# Antibody Fv designs against sporulation protein Cse60

The starting design is an antibody Fv with no reliably predicted position on its target, the sporulation protein Cse60 from Bacillota. All structures and effects on binding described here come from computer modelling, not from experiment.

Target sequence: MKIKIFKDFIGDGFDIVNLENEINNFIKNKKVIDIKQSVIYDNEIGQGFITMTVLYENTKKIDNDYKLL

Starting Fv: VH: EVQLQQSGPELVKPGASVKMSCKASGYTFTDKITHWVKQKPGQGLEWIGYISARHDLIKYNEKFKGKATLTSDKSSSTAYMELSSLTSEDSAVYYCARGRVMDYWGQGTLVTVSA VL: DIVMTQSPATLSVTPGDRVSLSCRASQSVSNYLHWYRQKSHESPRLLIKYATTLESGIPSRFSGSGSGSDFTLSINSVEPEDVGVYYCQNSFLQPFTFGSGTKLEIK

The two are predicted to dock like this:
């Protein structure tokens, strides 16, 4: 099991479509186990912040065939 | 108290790269984002991007993707910017500035690209 | 990109004059609009944040007004030290864009 963390500020300059596209592009060839979301307000920076954690496994592919040589 | 000390001027040839620094003091570096801003001689201000060392988050103005690379070192409270494949259009003063609103600015780093 | 349009490009005044500098955004930026002054050979300095909030240490002769897409920086009695270029800046959407500036000069 592996994880990939995606994160961005919310509000100023936040683009939900870009974050969605980044996640979707990453997971297109993975076995997704779970996705967890957290949102906090970062008082020191003064902005909301979102974290998306993707729990996944790699799919087996042609690369494993090279080990048989 | 709060200071952003930038590295000295650079005279470089076209096609080279340059890496400049912005050392923060008088505040906790990870509590503030650090912006980079370009100003060509006698011209206005252009936002390059920012880095948040707290969140390991880097954002670029699309215009500067592939030209600028932002990094930081938490242990030295220093932000860095590298400019690659330099041309005369890259000749400018480059500022770092801290905070969600740019309340403190470095003194600027002059980059001159000359054959 | 949000285009920030500043007018006038240059403003020549006499000390004691009341002046107003205009900044217009190509779309609403709410109150995410900040004003800076850059004196010759210096770094920019924050004057007004979030359209109307005076930055600490900035003289009270400076004020900001507006919201959405139309903003004004006012100086109610210009002093010789106020010469420089004034920039507005959007922080509503990336890229964070600056206006082209208004140069304030003394006659």
């Amino acid at each position: 099991m592996k994880i990939k963390i995606f994160k961005d500020f919310i509000g100023d300059g936040f683009d939900i479509v870009n974050l969605e596209n980044e996640i979707n592009n990453f997971i297109k060839n993975k076995k997704v186990i779970d996705i967890k979301q957290s949102v906090i307000y970062d008082n020191e920076i003064g902005q909301g912040f979102i974290t998306m954690t993707v729990l996944y496994e790699n799919t087996k592919k042609i690369d494993n065939d090279y080990k048989l040589l | 108290e709060v200071q952003l000390q930038q590295s000295g001027p650079e005279l470089v040839k076209p096609g080279a790269s340059v890496k400049m620094s912005c050392k923060a003091s008088g505040y906790t570096f990870t509590d503030k984002i650090t912006h980079w801003v370009k100003q060509k001689p006698g011209q206005g201000l252009e936002w390059i991007g920012y880095i948040s060392a707290r969140h390991d988050l880097i954002k670029y103005n699309e215009k500067f993707k592939g030209k600028a690379t932002l990094t930081s070192d938490k242990s030295s409270s220093t932000a860095y910017m590298e400019l690659s494949s330099l041309t005369s259009e890259d000749s400018a003063v480059y500022y770092c500035a801290r905070g969600r609103v740019m309340d403190y600015w470095g003194q600027g780093t002059l980059v001159t690209v000359s054959a | 990109d949000i285009v920030m349009t500043q007018s006038p490009a240059t403003l020549s005044v006499t000390p004691g004059d009341r002046v107003s500098l205009s900044c217009r955004a190509s779309q609403s930026v709410s109150n995410y609009l900040h004003w800076y002054r850059q004196k010759s050979h210096e770094s920019p300095r924050l004057l007004i944040k979030y359209a109307t909030t005076l930055e600490s240490g900035i003289p009270s002769r400076f004020s900001g007004s507006g919201s959405g897409s139309d903003f004004t920086l006012s100086i109610n009695s210009v002093e010789p030290e106020d010469v420089g270029v004034y920039y507005c800046q959007n922080s509503f959407l990336q890229p964070f864009t600056f206006g082209s500036g208004t140069k304030l000069e003394i006659k």

Residues are numbered sequentially along each chain, not by an antibody scheme. Each design is made from and compared with the baseline, the best design up to that point.

Design 1. Heavy-chain R54G removes a positive side chain from CDR-H2, where Arg54 has no known partner because the pose is uncertain. The design ranks lower. Its pose is equally unsettled, so contacts cannot explain the result.

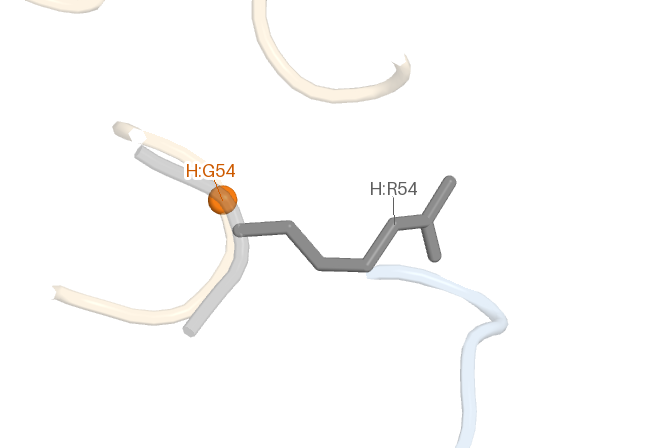
Heavy-chain R54G, with no target residue near enough to draw; close-ups show old side chains in gray, new ones in orange and target residues in blue. The close-ups each come from a single predicted structure, whose polar contacts are dashed; only those that persist from model to model count as bonds in the text.

Design 2. Heavy-chain L57T puts a small polar residue in place of CDR-H2 Leu57, whose contacts are also undefined. It underperforms in silico. Threonine offers less hydrophobic surface, but without a dependable pose that reason is only a guess.

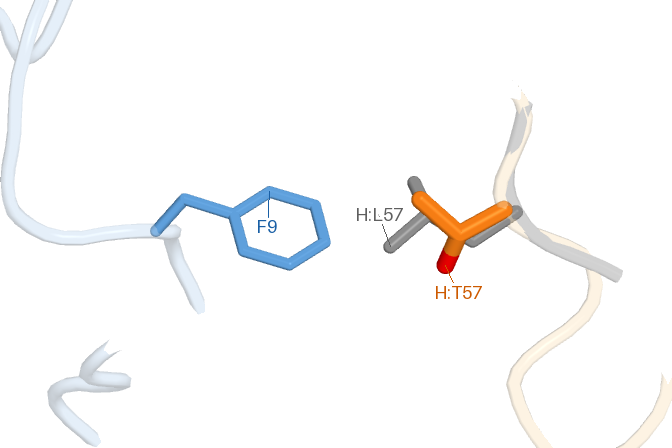
Heavy-chain L57T, with target Phe9.

Design 3. Heavy-chain D31P (CDR-H1), H55F and L57N (CDR-H2) are combined with light-chain Y32R (CDR-L1). None of the old residues has an established contact. The result is a predicted loss. The Fv still has no clear placement, and no single replacement can be blamed.

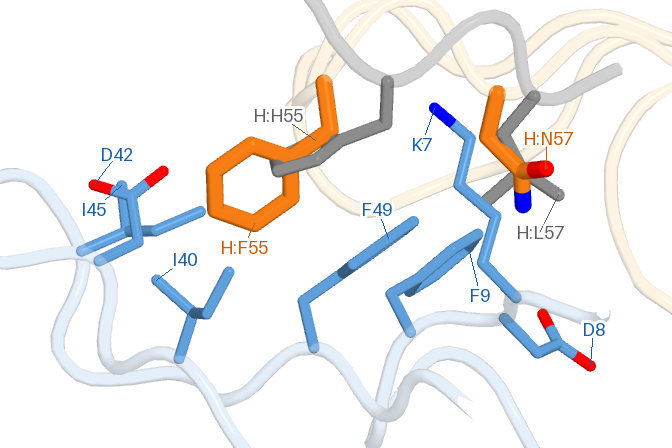
Heavy-chain H55F and L57N, with target residues including Lys7, Phe9, Asp42 and Phe49.

Design 4. Heavy-chain R100K keeps the positive charge of CDR-H3 Arg100, which has no assigned partner, but gives up its guanidinium group. This design ranks below the baseline. No trustworthy pose emerges to show why.

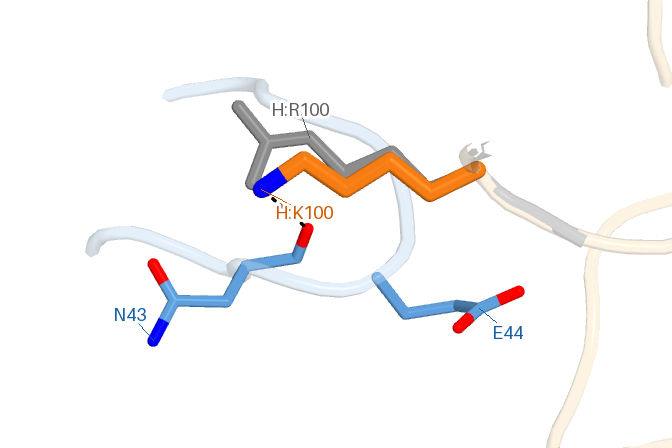
Heavy-chain R100K, with target Asn43 and Glu44.

Design 5. Light-chain F92Y adds a hydroxyl to CDR-L3 Phe92, whose contacts are unknown. It outperforms the starting design in silico and becomes the baseline. The Fv now has a defined pose, with Tyr92 grazing target loop residues Gly13 and Asp15. A more polar ring may suit this acidic loop, though such faint contact hardly explains the change.

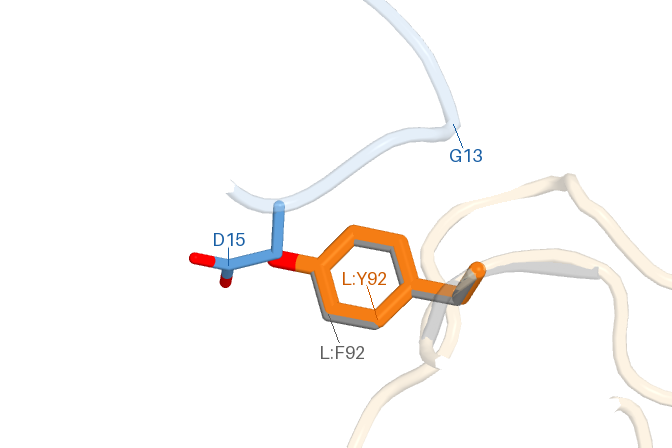
Light-chain F92Y, with target Gly13 and Asp15.

Design 6. Heavy-chain R100W comes with light-chain V29I, Y32K and Q94K. Heavy-chain Arg100 lies against target Phe14 and Gln47 and hydrogen-bonds to Gln47 and the Gly46 backbone. Light-chain Val29 makes no lasting contact, Tyr32 rests on target Asp12 and Gly13, and Gln94 brushes target Asp8 and Asn18. The set gives a predicted gain, and all four replacements enter the baseline.

Heavy-chain Trp100 packs against target Phe9, Asp12 and Gln47. Light-chain Lys94 forms a salt bridge with target Asp8, Lys32 lies against target Asp12, and Ile29 has no stable contact. A broad ring beside target Phe9 and positive charges near the aspartates plausibly help, but their contributions cannot be separated.

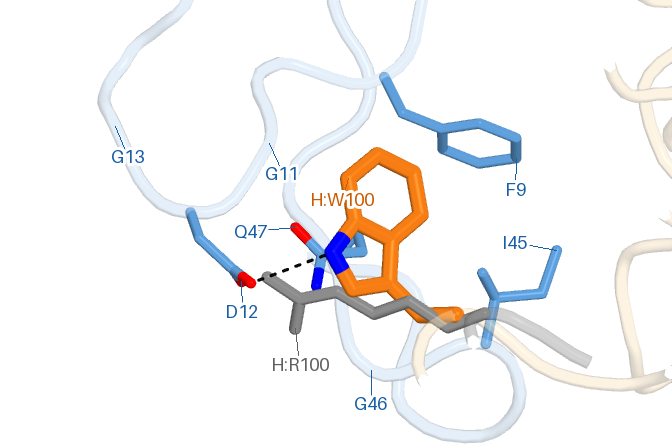
Heavy-chain R100W, with target residues including Phe9, Asp12 and Gln47.

Design 7. The replacements are heavy-chain I33Y (CDR-H1), S52W and H55M, plus light-chain Y92M. Heavy-chain Ile33, Ser52 and His55 all touch target Phe9. His55 also meets target Phe49 and hydrogen-bonds to target Asp42 and, through its backbone, Lys7. Light-chain Tyr92 shares a backbone hydrogen bond with target Gly13. The design ranks far lower. It has no reliable pose, perhaps because the large new rings crowd target Phe9.

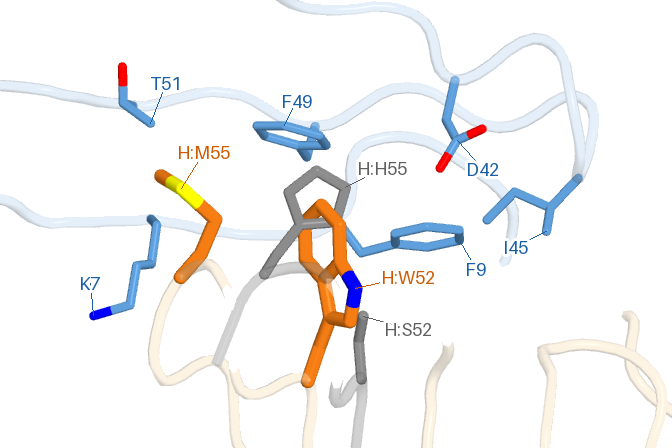
Heavy-chain H55M and S52W, with target residues including Lys7, Phe9, Asp42 and Phe49.

Design 8. Heavy-chain I33W accompanies light-chain K32H, Y50P (CDR-L2) and L93I. Heavy-chain Ile33 contacts target Phe9, light-chain Lys32 and Tyr50 sit against target Asp12, and light-chain Leu93 rests on target Asp15. A large predicted loss follows. The pose becomes uncertain; extra bulk at target Phe9 and the loss of partners for Asp12 are both possible causes.

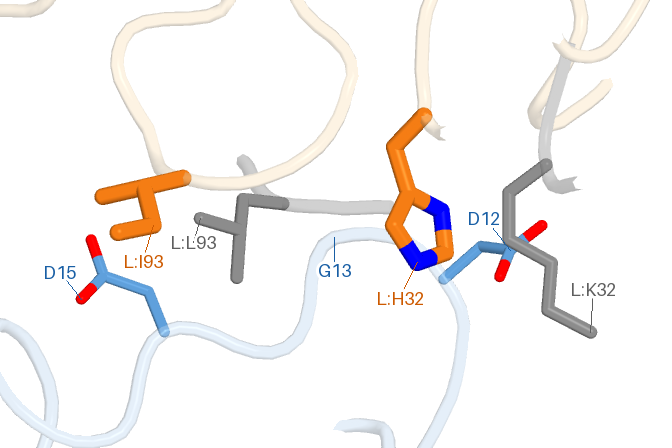
Light-chain L93I and K32H, with target Asp12, Gly13 and Asp15.

Design 9. Heavy-chain D31F, H55T and W100R are paired with light-chain K94I. Heavy-chain Asp31 presses against the like-charged target Glu44, His55 bonds to target Asp42 beside Phe9 and Phe49, and Trp100 covers target Phe9, Asp12 and Gln47. Light-chain Lys94 pairs with target Asp8. The design underperforms by a wide margin in silico. Its placement is unclear, possibly because ring packing and a salt bridge are removed together.

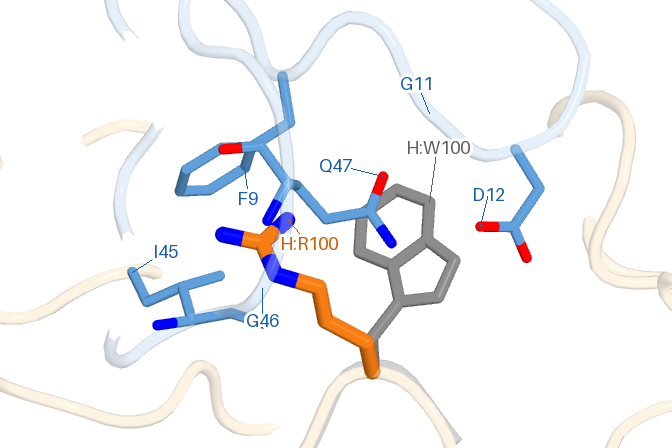
Heavy-chain W100R overlaid on the baseline pose, with target residues including Phe9, Asp12 and Gln47.

Design 10. Heavy-chain I33N, L57Y and W100I come with light-chain L93F. Heavy-chain Ile33 and Trp100 both touch target Phe9, Leu57 lies along target Lys7, Asp8, Phe9 and Phe49, and light-chain Leu93 meets target Asp15. This combination ranks far below the baseline. No dependable pose remains. Three replacements reshape the hydrophobic surroundings of target Phe9, which is a likely but unisolated cause.

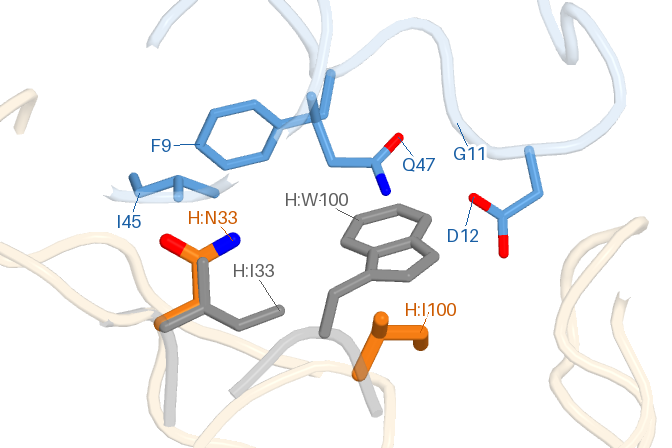
Heavy-chain W100I and I33N overlaid on the baseline pose, with target residues including Phe9, Asp12 and Gln47.

Design 11. Heavy-chain D31T and I33L join light-chain K32L and S91G (CDR-L3). Heavy-chain Asp31 abuts target Glu44 and Ile33 contacts target Phe9. Light-chain Lys32 touches target Asp12, to which Ser91 hydrogen-bonds. The outcome is a predicted loss.

Heavy-chain Thr31 packs against target Ile45 and Leu33 keeps target Phe9, although heavy-chain Tyr50 loses it. Light-chain Leu32 has no lasting contact, and Gly91 only skims target Gly13. Stripping target Asp12 of polar partners may outweigh any relief of the repulsion at Glu44.

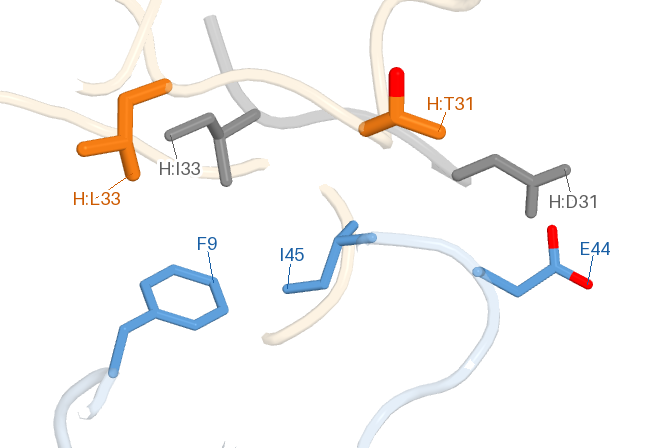
Heavy-chain D31T and I33L, with target Phe9, Glu44 and Ile45.

Design 12. Heavy-chain H55L is made with light-chain S91D, Y92N and L93T. Heavy-chain His55 hydrogen-bonds to target Asp42 while touching Lys7, Phe9 and Phe49. Light-chain Ser91, Tyr92 and Leu93 engage target Asp12, Gly13 and Asp15, respectively. The design ranks much lower.

Heavy-chain Leu55 adds contact with target Ile45 but loses the Asp42 bond, and heavy-chain Lys59 gains a salt bridge to target Asp8. Light-chain Asp91 and Asn92 make backbone bonds to target Gly13, which Thr93 merely grazes. Asp91 also puts a negative charge beside target Asp12, and this repulsion probably contributes alongside the lost hydrogen bonds.

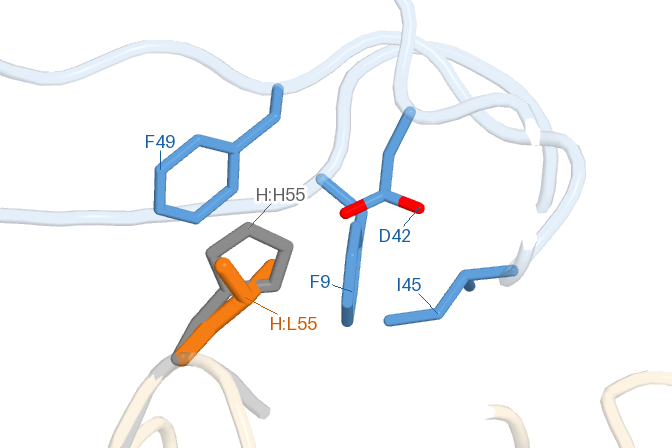
Heavy-chain H55L, with target Phe9, Asp42, Ile45 and Phe49.

Design 13. Heavy-chain S52F enlarges Ser52, which sits against target Phe9. It underperforms in silico. Phe52 reaches target Phe9, Ile45 and Phe49, while heavy-chain His55 leaves Phe9 and packs against Asp42. Heavy-chain Asp31 shifts from target Glu44 to Ile45, and Arg54 forms a salt bridge with Glu44. Despite these new contacts, the ring seems to displace a better-fitting arrangement.

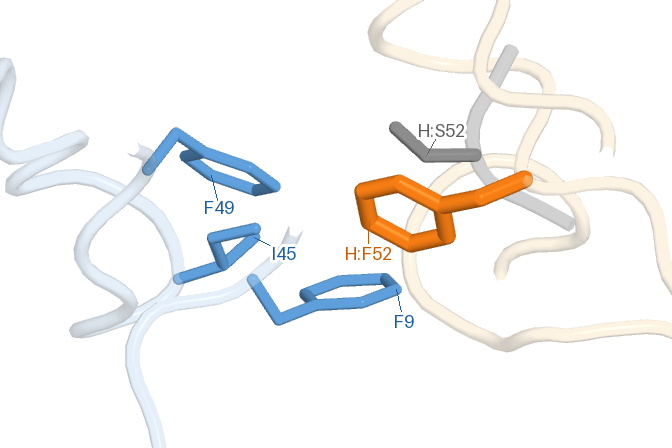
Heavy-chain S52F, with target Phe9, Ile45 and Phe49.

Design 14. Heavy-chain V101T exchanges a methyl for a hydroxyl at CDR-H3 Val101, which has no stable target contact. The design ranks higher and is carried forward as the baseline. Thr101 makes no stable contact either, so any effect is probably indirect, perhaps through the positioning of neighbouring Trp100.

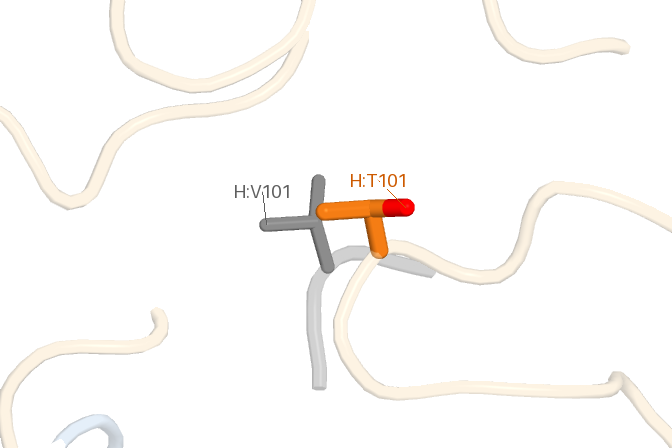
Heavy-chain V101T, with no target residue near enough to draw.

Design 15. Heavy-chain H55E replaces the histidine that touches target Lys7, Phe9 and Phe49 and hydrogen-bonds to target Asp42. A predicted loss results. Glu55 keeps the packing and the backbone bond to Lys7, but sets a carboxylate next to Asp42. Trading a hydrogen bond for repulsion is the likely cost.

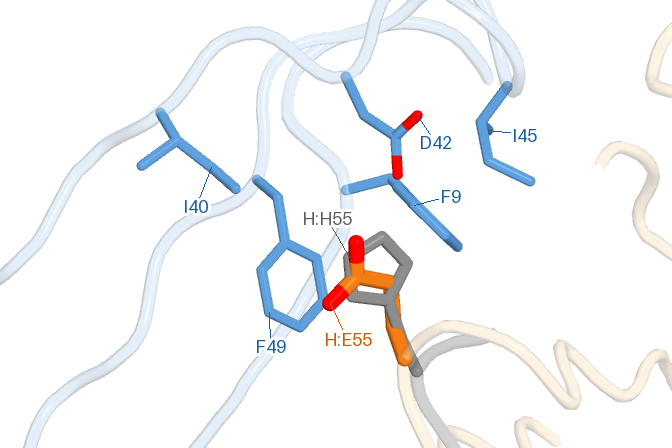
Heavy-chain H55E, with target residues including Phe9, Asp42 and Phe49.

Design 16. Heavy-chain K32Y alters CDR-H1 Lys32, which only brushes target Glu44 and Ile45. The design ranks about level with the baseline and is not adopted. Tyr32 skims target Ile45, and light-chain Ser91 loses its packing against target Asp12. Heavy-chain position 32 appears too peripheral for this exchange to matter.

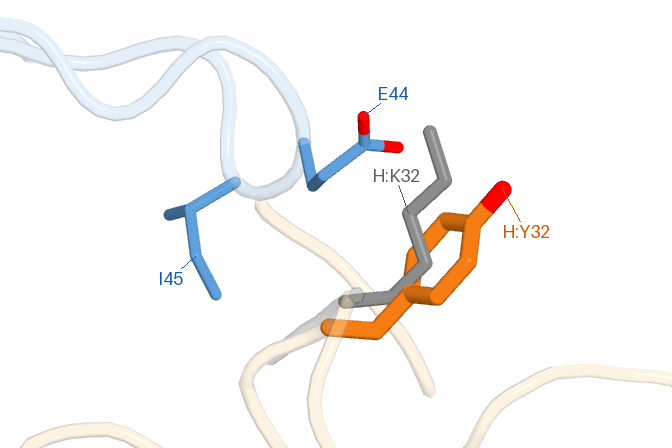
Heavy-chain K32Y, with target Glu44 and Ile45.

Design 17. Heavy-chain L57F puts a ring in place of Leu57, which lies along target strand residues Lys7, Asp8 and Phe9. It ranks lower. Phe57 keeps those contacts and adds target Phe49, while heavy-chain Arg54 gains packing against target Asp42. The contacts do not explain the outcome, though leucine may simply fit the strand better.

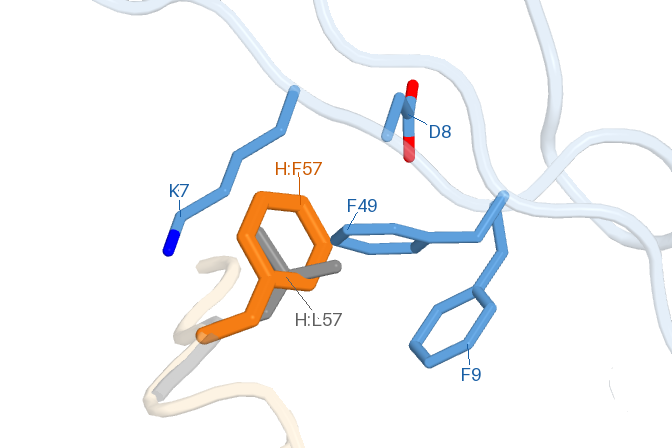
Heavy-chain L57F, with target Lys7, Asp8, Phe9 and Phe49.

The best design overall is Design 14, which carries heavy-chain R100W and V101T and light-chain V29I, Y32K, F92Y and Q94K. It ranks far above the starting design in silico, and its interface is predicted with moderate confidence.

Its sequence: VH: EVQLQQSGPELVKPGASVKMSCKASGYTFTDKITHWVKQKPGQGLEWIGYISARHDLIKYNEKFKGKATLTSDKSSSTAYMELSSLTSEDSAVYYCARGWTMDYWGQGTLVTVSA VL: DIVMTQSPATLSVTPGDRVSLSCRASQSISNKLHWYRQKSHESPRLLIKYATTLESGIPSRFSGSGSGSDFTLSINSVEPEDVGVYYCQNSYLKPFTFGSGTKLEIK

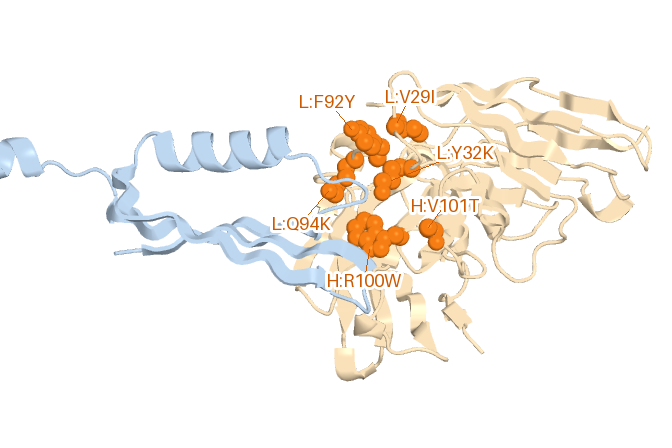
The final complex, with the target in pale blue, the Fv in pale orange and side chains that differ from the start as orange spheres.

The predictions favor a binder that surrounds target Phe9 and supplies positive or hydrogen-bonding groups to the acidic residues nearby. Around Phe9, the favored heavy-chain set is Ile33, Tyr50, a small Ser52, His55, an aliphatic Leu57 and a broad Trp100. Heavy-chain His55 also hydrogen-bonds to target Asp42, Arg54 forms salt bridges with target Asp42 and Glu44, and the CDR-H2 backbone bonds to target Lys7.

On the light chain, the predictions favor lysines at 32 and 94, paired with target Asp12 and Asp8. Light-chain Tyr50 and Ser91 add hydrogen bonds to Asp12, while CDR-L3 holds target Gly13 largely through backbone bonds and rests Leu93 on Asp15. Heavy-chain Thr101 and light-chain Tyr92 are each favored individually, for reasons their contacts leave unclear.

Single replacements argue against phenylalanine at heavy-chain 52 or 57, even though it adds contacts, and against an acid at heavy-chain 55. With less certainty, combined replacements argue against bulky rings at heavy-chain 33, an acid at light-chain 91 and removing the partners of target Asp12.